# Designing a minibinder for a Synechocystis DUF952 protein

The target is a DUF952 domain-containing protein from Synechocystis: MAIIFHIAEVPQWALAQQRGQYEADSLAEVGFIHGATASQLPKVAHTFYAGRDGLLLLEIDSERLTSQVRWEAPVHPQTIEDINHLNQEVFPHIYGAVNLGAVVSVRPLQWQQEGFNIR

The starting design is a helical minibinder of 86 residues: QSLMTEAKKKKRAERVRKRMYKFLSSRPGLKDEKEKERKVDQIMRLLELYDKGDYDSFHALLKELEESKDKHIRAGTLYFEYRMFI

Predicted starting complex, target first:
């Protein structure tokens, strides 16, 4: 079971219910929807979403996704050597909308000062 | 990214700018509209340099903004990195 987590904004999730599929604004910005594994999620949320409200945690079964998932390293506009040597962690990117049948859980994003306790 | 036209880059820049403005608007203690606009302008220069392919200048500015003494600039820069590159 390959579970991918995605941090969604409440209004975008509400719109997904009316449209029949979830689309993040990132699709128009960079061509994919950002995901994270259970082990990546606490750092992503604490580093990049700290202090935010109005967020939901989507748990996505990637085996049910109709859009392609690619596991890709961050692409910084530094030298390729820096990226390949310094940051080889790959993140799941969803290249297209998320079909709602792939979403197995939706819950408020829970924060403690240490991040998520579950991997 | 030879597939992106100048028109597509402009559209993306407008979307990213709006998102950065919303991000800064959600931060406590940052309510002055002109101050928010100035901070968004600073962060959006990253996208400008990236789209021009001036990666040396982009890297230098990124380090500067990540190490800014302005906590709103630091947070906005990290969010920009996540949205654009992670």

Every structure and binding outcome here is a computer prediction, and none has been measured.

At the start, the binder's helix 4 lies against the target's H34, V44, F48 and Y49, and its C-terminal end reaches the target's P74, V75, F91 and H93. Helix 1 faces an acidic patch formed by the target's E9, D25 and E29, while helices 2 and 3 bring aromatic rings to the target's P77. Each round makes one or two replacements in the template, the best design so far, and is judged against it.

## Helix 4 and the aromatic patch

Round 1. What is the predicted binding consequence of Y82F with R83P?

Result: Decline, and a large one. The model finds no reliable binding arrangement. In the template, Y82 rests against the target's H34, V44, F48 and Y49, R83 forms a salt bridge with the target's E29, and both hydrogen-bond to H34 through their backbones. Proline may distort this stretch of helix, though its effect cannot be separated from the loss of the tyrosine hydroxyl.

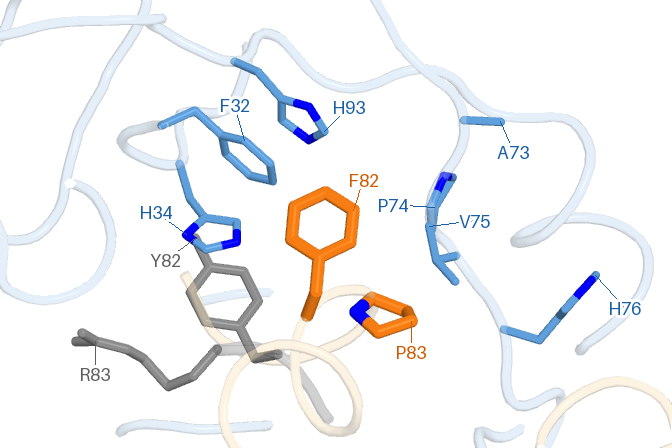
Y82F and R83P near the target's F32, H34, P74 and H93, with old side chains in gray, new ones in orange and target residues in blue. The close-ups each come from a single predicted structure, whose polar contacts are dashed; the text follows the consensus of the predictions, so the two can differ.

Round 2. Can Y79H with F85V be regarded as beneficial for engaging the target?

Result: No, the pair is predicted to be detrimental. Binder Y79 lay against the target's Y49, while F85 covered the target's V75 and H76 and made a backbone hydrogen bond with V75. The variant's placement is uncertain. Both new side chains are smaller, so either could leave too little surface in contact.

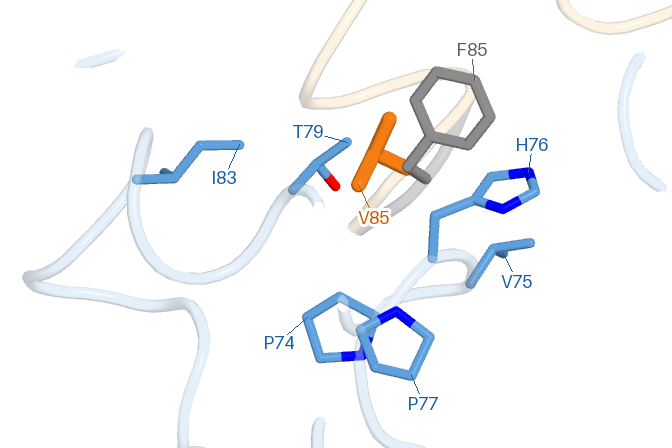
F85V beside the target's P74, V75, H76 and P77.

Round 3. Where does the L78W variant land relative to the template?

Result: Far below it in predicted binding. The leucine in helix 4 touched the target's F48, and with tryptophan no dependable complex emerges. The bulky indole may not fit beside that ring.

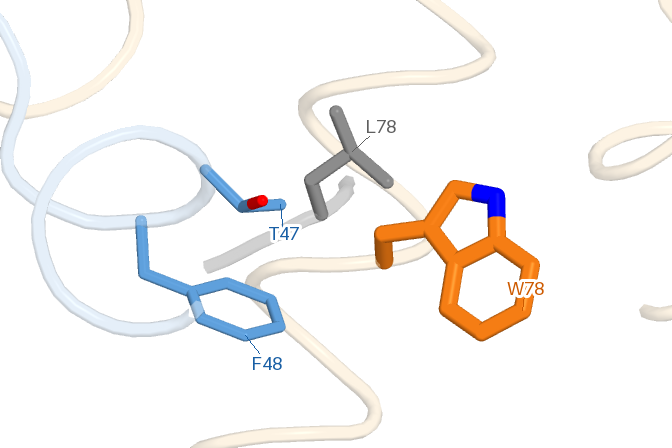
L78W next to the target's T47 and F48.

Round 4. What verdict sums up the predicted effect of E81A on binding?

Result: Decline. Binder E81, in helix 4, had no lasting contact with the target, yet the alanine variant cannot be placed with confidence. The contacts do not explain the loss.

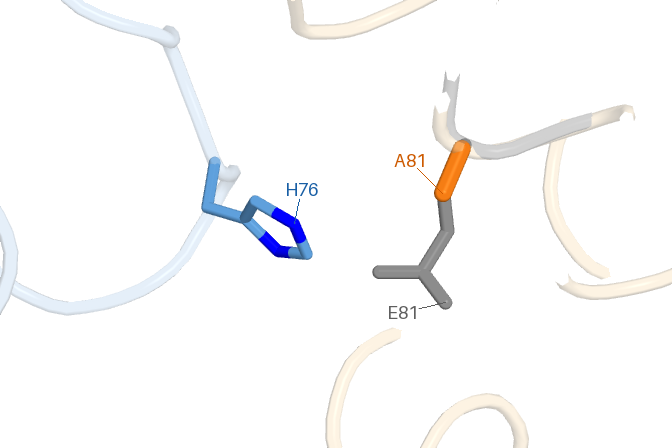
E81A near the target's H76, with the variant laid onto the earlier design's pose.

## Helix 1 and the C-terminal tip

Round 5. Is K22R expected to help the binder engage the target?

Result: Yes, the predicted benefit is large. The lysine in helix 1 made no steady contact, but arginine forms salt bridges with the target's E9 and D25, while binder R19 gives up its bridge to E9. Further along, binder S26 gains a backbone hydrogen bond with the target's D53, and binder R27 bonds to the backbone of the target's A50. Since the charge is unchanged, the advantage probably comes from the broad guanidinium group, which can engage two carboxylates at once. K22R joins the template.

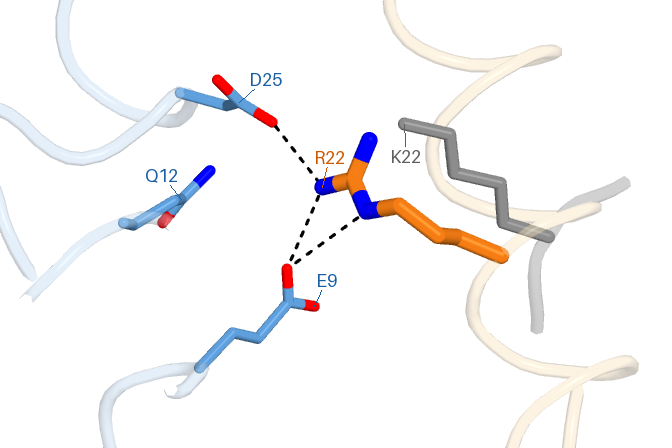
K22R among the target's E9, Q12 and D25.

Round 6. Where does R19I with I86V stand against the template?

Result: Far below it, by prediction. Binder I19 lies against the target's D25 and E29 but cannot keep the arginine's salt bridge to E29. At the tip, V86 retains the target's P74 and F91 and the backbone bond to H93, but no longer reaches F48. Binder L78 also leaves F48. These losses may matter in this template, although neither replacement is tested alone.

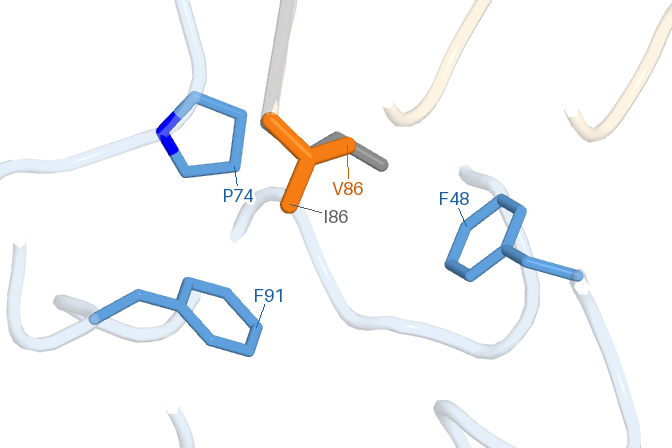
I86V beside the target's F48, P74 and F91.

## Helices 3 and 4

Round 7. What does the model expect of binding with Y79F?

Result: Decline, by a wide margin. The helix 4 tyrosine sat against the target's Y49, and the phenylalanine variant finds no convincing position on the target. Only a hydroxyl is removed, which suggests that it matters, although no hydrogen bond from it is evident in the template.

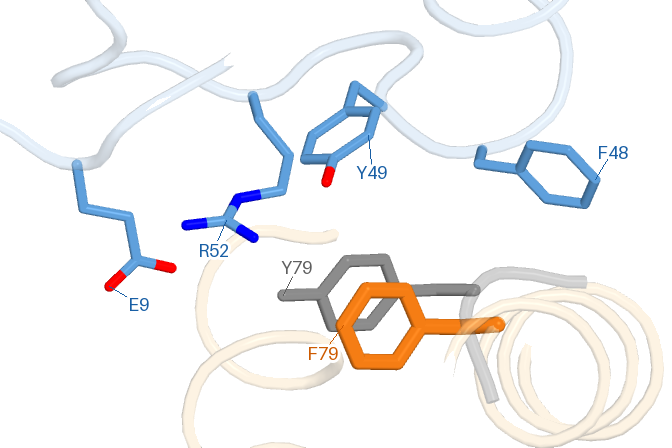
Y79F near the target's E9, F48, Y49 and R52.

Round 8. Does H59Y count as beneficial for target engagement?

Result: No, it is predicted to be inconsequential. The histidine in helix 3 touched the target's P77 and hydrogen-bonded to its backbone. Tyrosine loses that bond but lies against both P77 and the target's T79, and binder S26 gains contact with the target's R52. The exchange appears roughly even, and the template keeps H59.

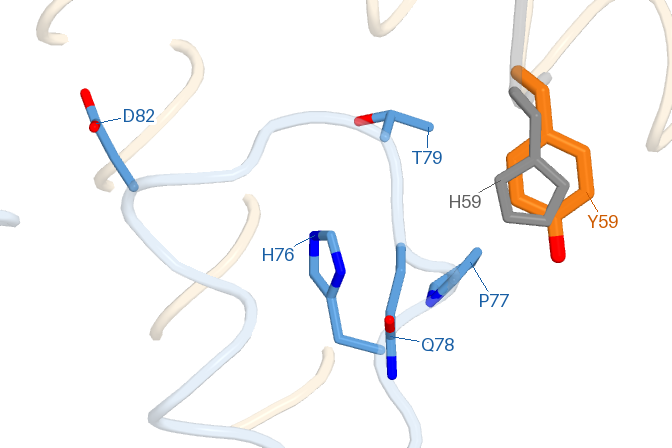
H59Y beside the target's P77, Q78 and T79.

Round 9. How does K71E with R83L compare with the template?

Result: It falls below it in predicted binding. Binder position 71, in helix 4, has no steady target contact as either lysine or glutamate, and L83 keeps the backbone bond that R83 made to the target's H34. Binder I86 gains contact with the target's L86, while binder H59 slips off the target's P77. The pair makes the binder more negative, which might be unhelpful near an acidic patch, but the contacts single out neither replacement.

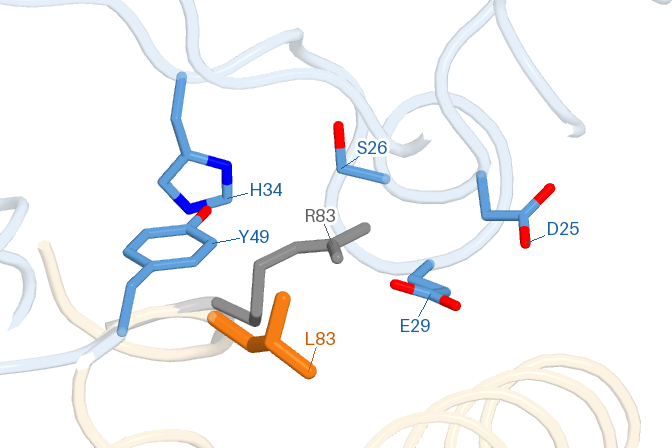
R83L near the target's D25, S26, E29 and H34.

Round 10. Which word describes the predicted binding consequence of E66L?

Result: Decline. Neither residue at this helix 3 position holds a contact with the target. The losses appear in helix 1, where binder R15 leaves the target's A28, R19 packs less against the target's E29, and R22 loses its salt bridge to the target's D25. The effect seems indirect, and its route is unclear.

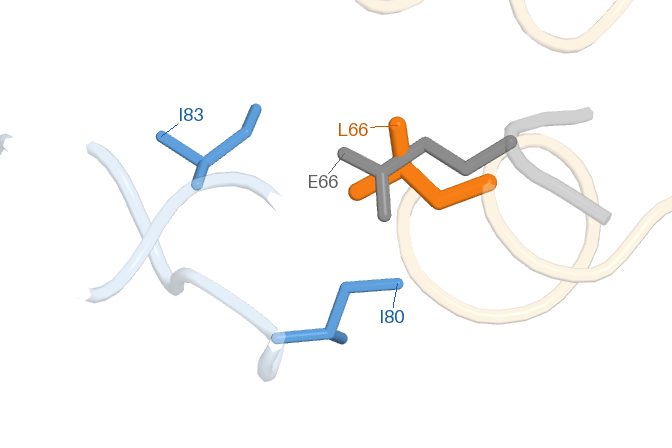
E66L with the target's I80 and I83.

Round 11. Can Y82E be considered helpful for engaging the target?

Result: No, it is predicted to be strongly detrimental. The tyrosine ring nestled among the target's H34, V44, F48 and Y49, and without it the model settles on no trustworthy complex. A short, charged side chain is probably a poor match for this largely aromatic pocket.

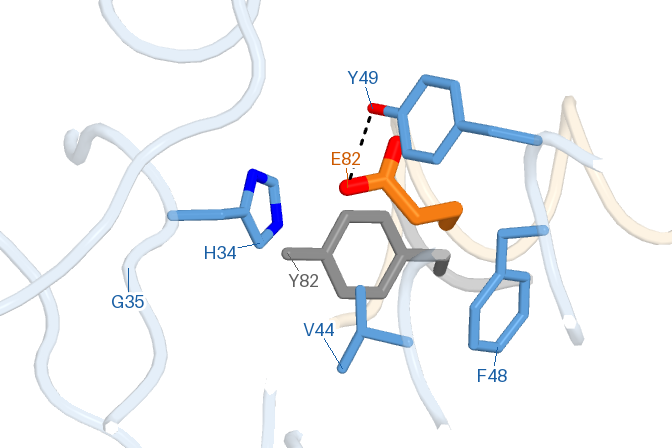
Y82E among the target's H34, V44, F48 and Y49.

Round 12. Where does Y79W land relative to the template?

Result: Far below it in the predictions. The tyrosine's contact with the target's Y49 gives way to an uncertain placement of the binder. Histidine (in a pair), phenylalanine and tryptophan have now all fared worse here, suggesting that the position needs tyrosine's particular shape and hydroxyl, beyond simply an aromatic ring.

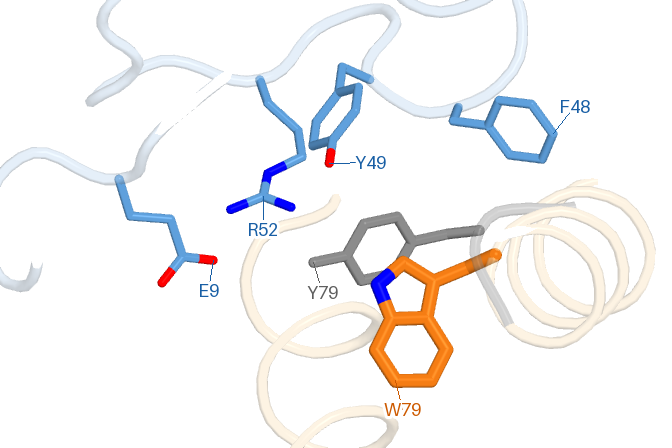
Y79W near the target's E9, F48, Y49 and R52.

## The acidic patch and its surroundings

Round 13. How is binding predicted to respond to R12L with R19L?

Result: Decline, and a steep one. Both helix 1 arginines lay against the target's E29, with R19 forming a salt bridge. The binder now shifts, bringing L12 to the target's V75, H76 and P77, and L19 to V75. Binder V16 leaves E29, and binder F58 and H59 leave P77. Removing both charges may weaken what holds helix 1 over the acidic patch.

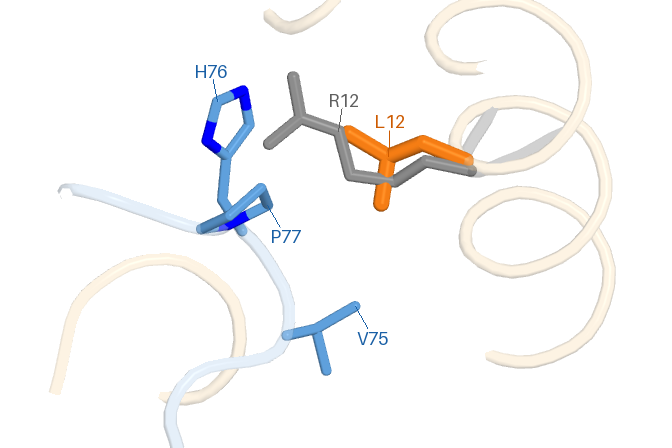
R12L near the target's V75, H76 and P77, with the old binder laid onto the new pose.

Round 14. Is R19L with L78R beneficial for target engagement?

Result: No, the model predicts a large setback. Binder L19 loses the salt bridge to the target's E29 and only grazes the acidic patch. Binder R78 still touches the target's F48, and binder Y79 gains a hydrogen bond to the target's R52. The lost bridge or the new charge beside F48 could be responsible, and this round cannot tell them apart.

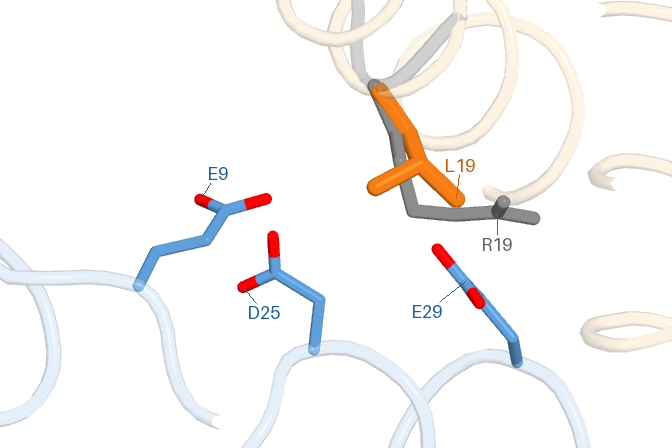
R19L facing the target's E9, D25 and E29.

Round 15. Where does F23V with R83L sit relative to the template?

Result: Far above it in predicted binding. In helix 1, V23 touches the target's R52 as the phenylalanine did. In helix 4, L83 keeps the backbone bond to the target's H34 and adds a nonpolar contact with the target's V30. Binder H59 and L78 lose their packing on the target's P77 and F48, so those contacts seem dispensable. R83L fared worse alongside K71E, which shows that its partner matters, but neither replacement here can take sole credit. Both enter the template.

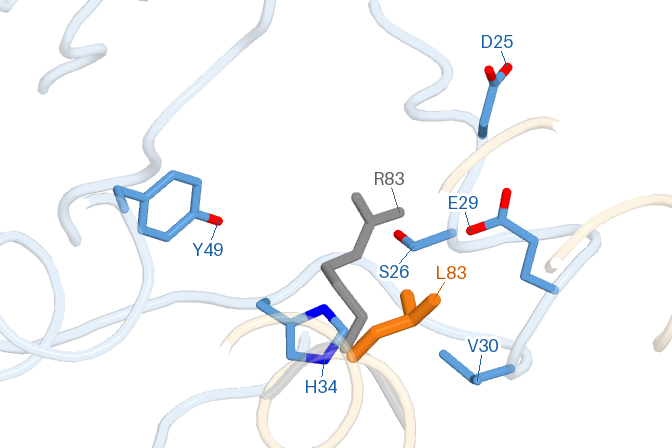
R83L near the target's S26, E29, V30 and H34.

Round 16. What verdict fits the predicted effect of R19I with I86V on this template?

Result: Improvement. Binder I19 rests on the target's D25 and again gives up the salt bridge to E29, but this time binder R15 moves from the target's A28 to form its own bridge with E29. Binder P28 gains contact with the target's D53, while binder L83 leaves V30. At the tip, V86 keeps the target's F91 and the backbone bond to H93, losing F48 and P74. The same pair did far worse in round 6, before F23V and R83L, and the substitute salt bridge may explain the reversal. Both replacements are carried forward.

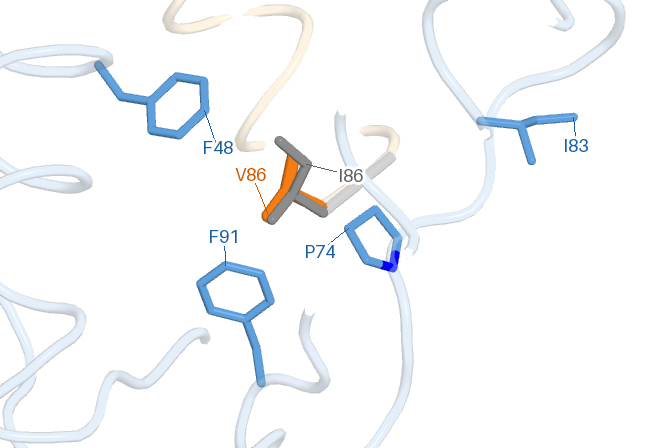
I86V near the target's F48, P74 and F91.

## Around the target's H34 and P77

Round 17. Can F58Y with Y82N be regarded as beneficial for engagement?

Result: No, the pair is predicted to be very detrimental. The binder adopts a different pose. Its position 58, in helix 3, leaves the target's P77 and hydrogen-bonds to the backbone of the target's T47, while N82 merely brushes the target's K43 and E89, having left the aromatic pocket. Given the Y82E outcome, loss of the ring is a likely cause, though F58Y may contribute.

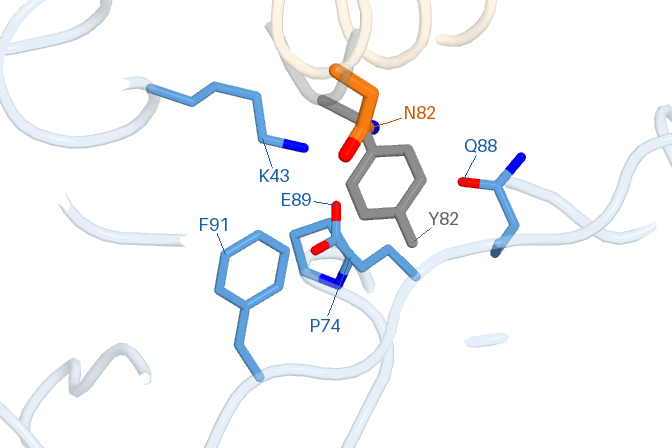
Y82N near the target's K43, E89 and F91, with the old binder laid onto the new pose.

Round 18. Where does L83H with F85P land against the template?

Result: Far below it in predicted binding, with no credible arrangement on the target. Binder L83 touched the target's S26 and bonded to H34, while F85 covered the target's V75 and P77 and made a backbone bond with V75. Proline removes both that ring and a backbone NH, and may disturb the end of the helix. The histidine's share is unknown.

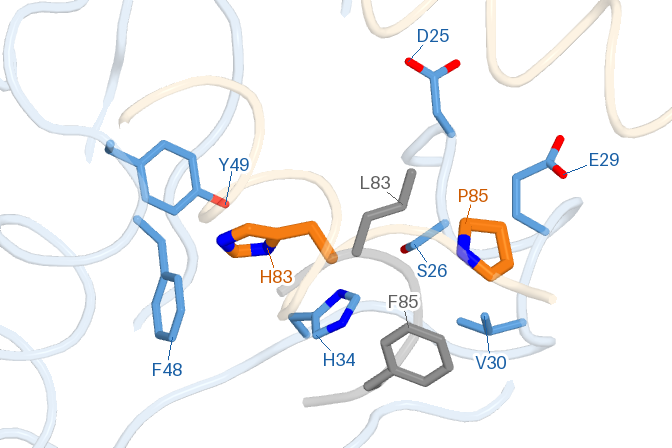
L83H and F85P near the target's S26, V30, H34 and F48, with the variant laid onto the earlier design's pose.

## The whole interface

The best design comes from round 16 and carries R19I, K22R, F23V, R83L and I86V. It is predicted to bind far better than the starting design, with a confidently modelled interface.

Its sequence is: QSLMTEAKKKKRAERVRKIMYRVLSSRPGLKDEKEKERKVDQIMRLLELYDKGDYDSFHALLKELEESKDKHIRAGTLYFEYLMFV

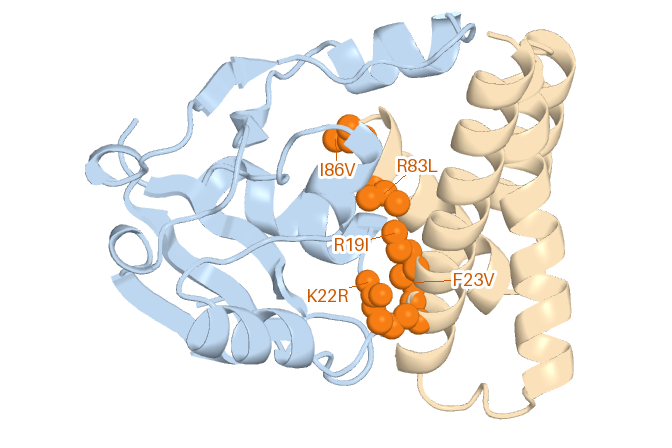
The whole final complex, with the target in pale blue, the binder in pale orange and side chains that differ from the start as orange spheres.

What does this target want from a binder?

The predictions favor an aromatic anchor on helix 4: tyrosine at binder position 82 among the target's H34, V44, F48 and Y49, tyrosine at 79 against Y49, and phenylalanine at 85 over V75 and P77. Backbone hydrogen bonds from binder positions 82, 83, 85 and 86 to the target's H34, V75 and H93 complete this region. The binder's Y50, Y55 and F58 surround the target's P77, and position 59 accepts histidine or tyrosine.

At the acidic patch, the predictions favor arginine at binder position 22 for the target's E9 and D25, the clearest gain from a single replacement, and another arginine, at 15 or 19, for E29. The binder's S26, R27 and P28 extend the interface along the target's A50 to D53 loop. Aliphatic side chains at binder positions 19, 23, 83 and 86 do well together, but their value depends on the surrounding sequence.

The predictions argue against replacing the binder's Y79, Y82 or F85, adding bulk at 78, putting proline near the end of helix 4, or leaving the target's E29 without a positive partner. Even binder residues with no steady contact, such as E66 and E81, cannot be assumed free to change.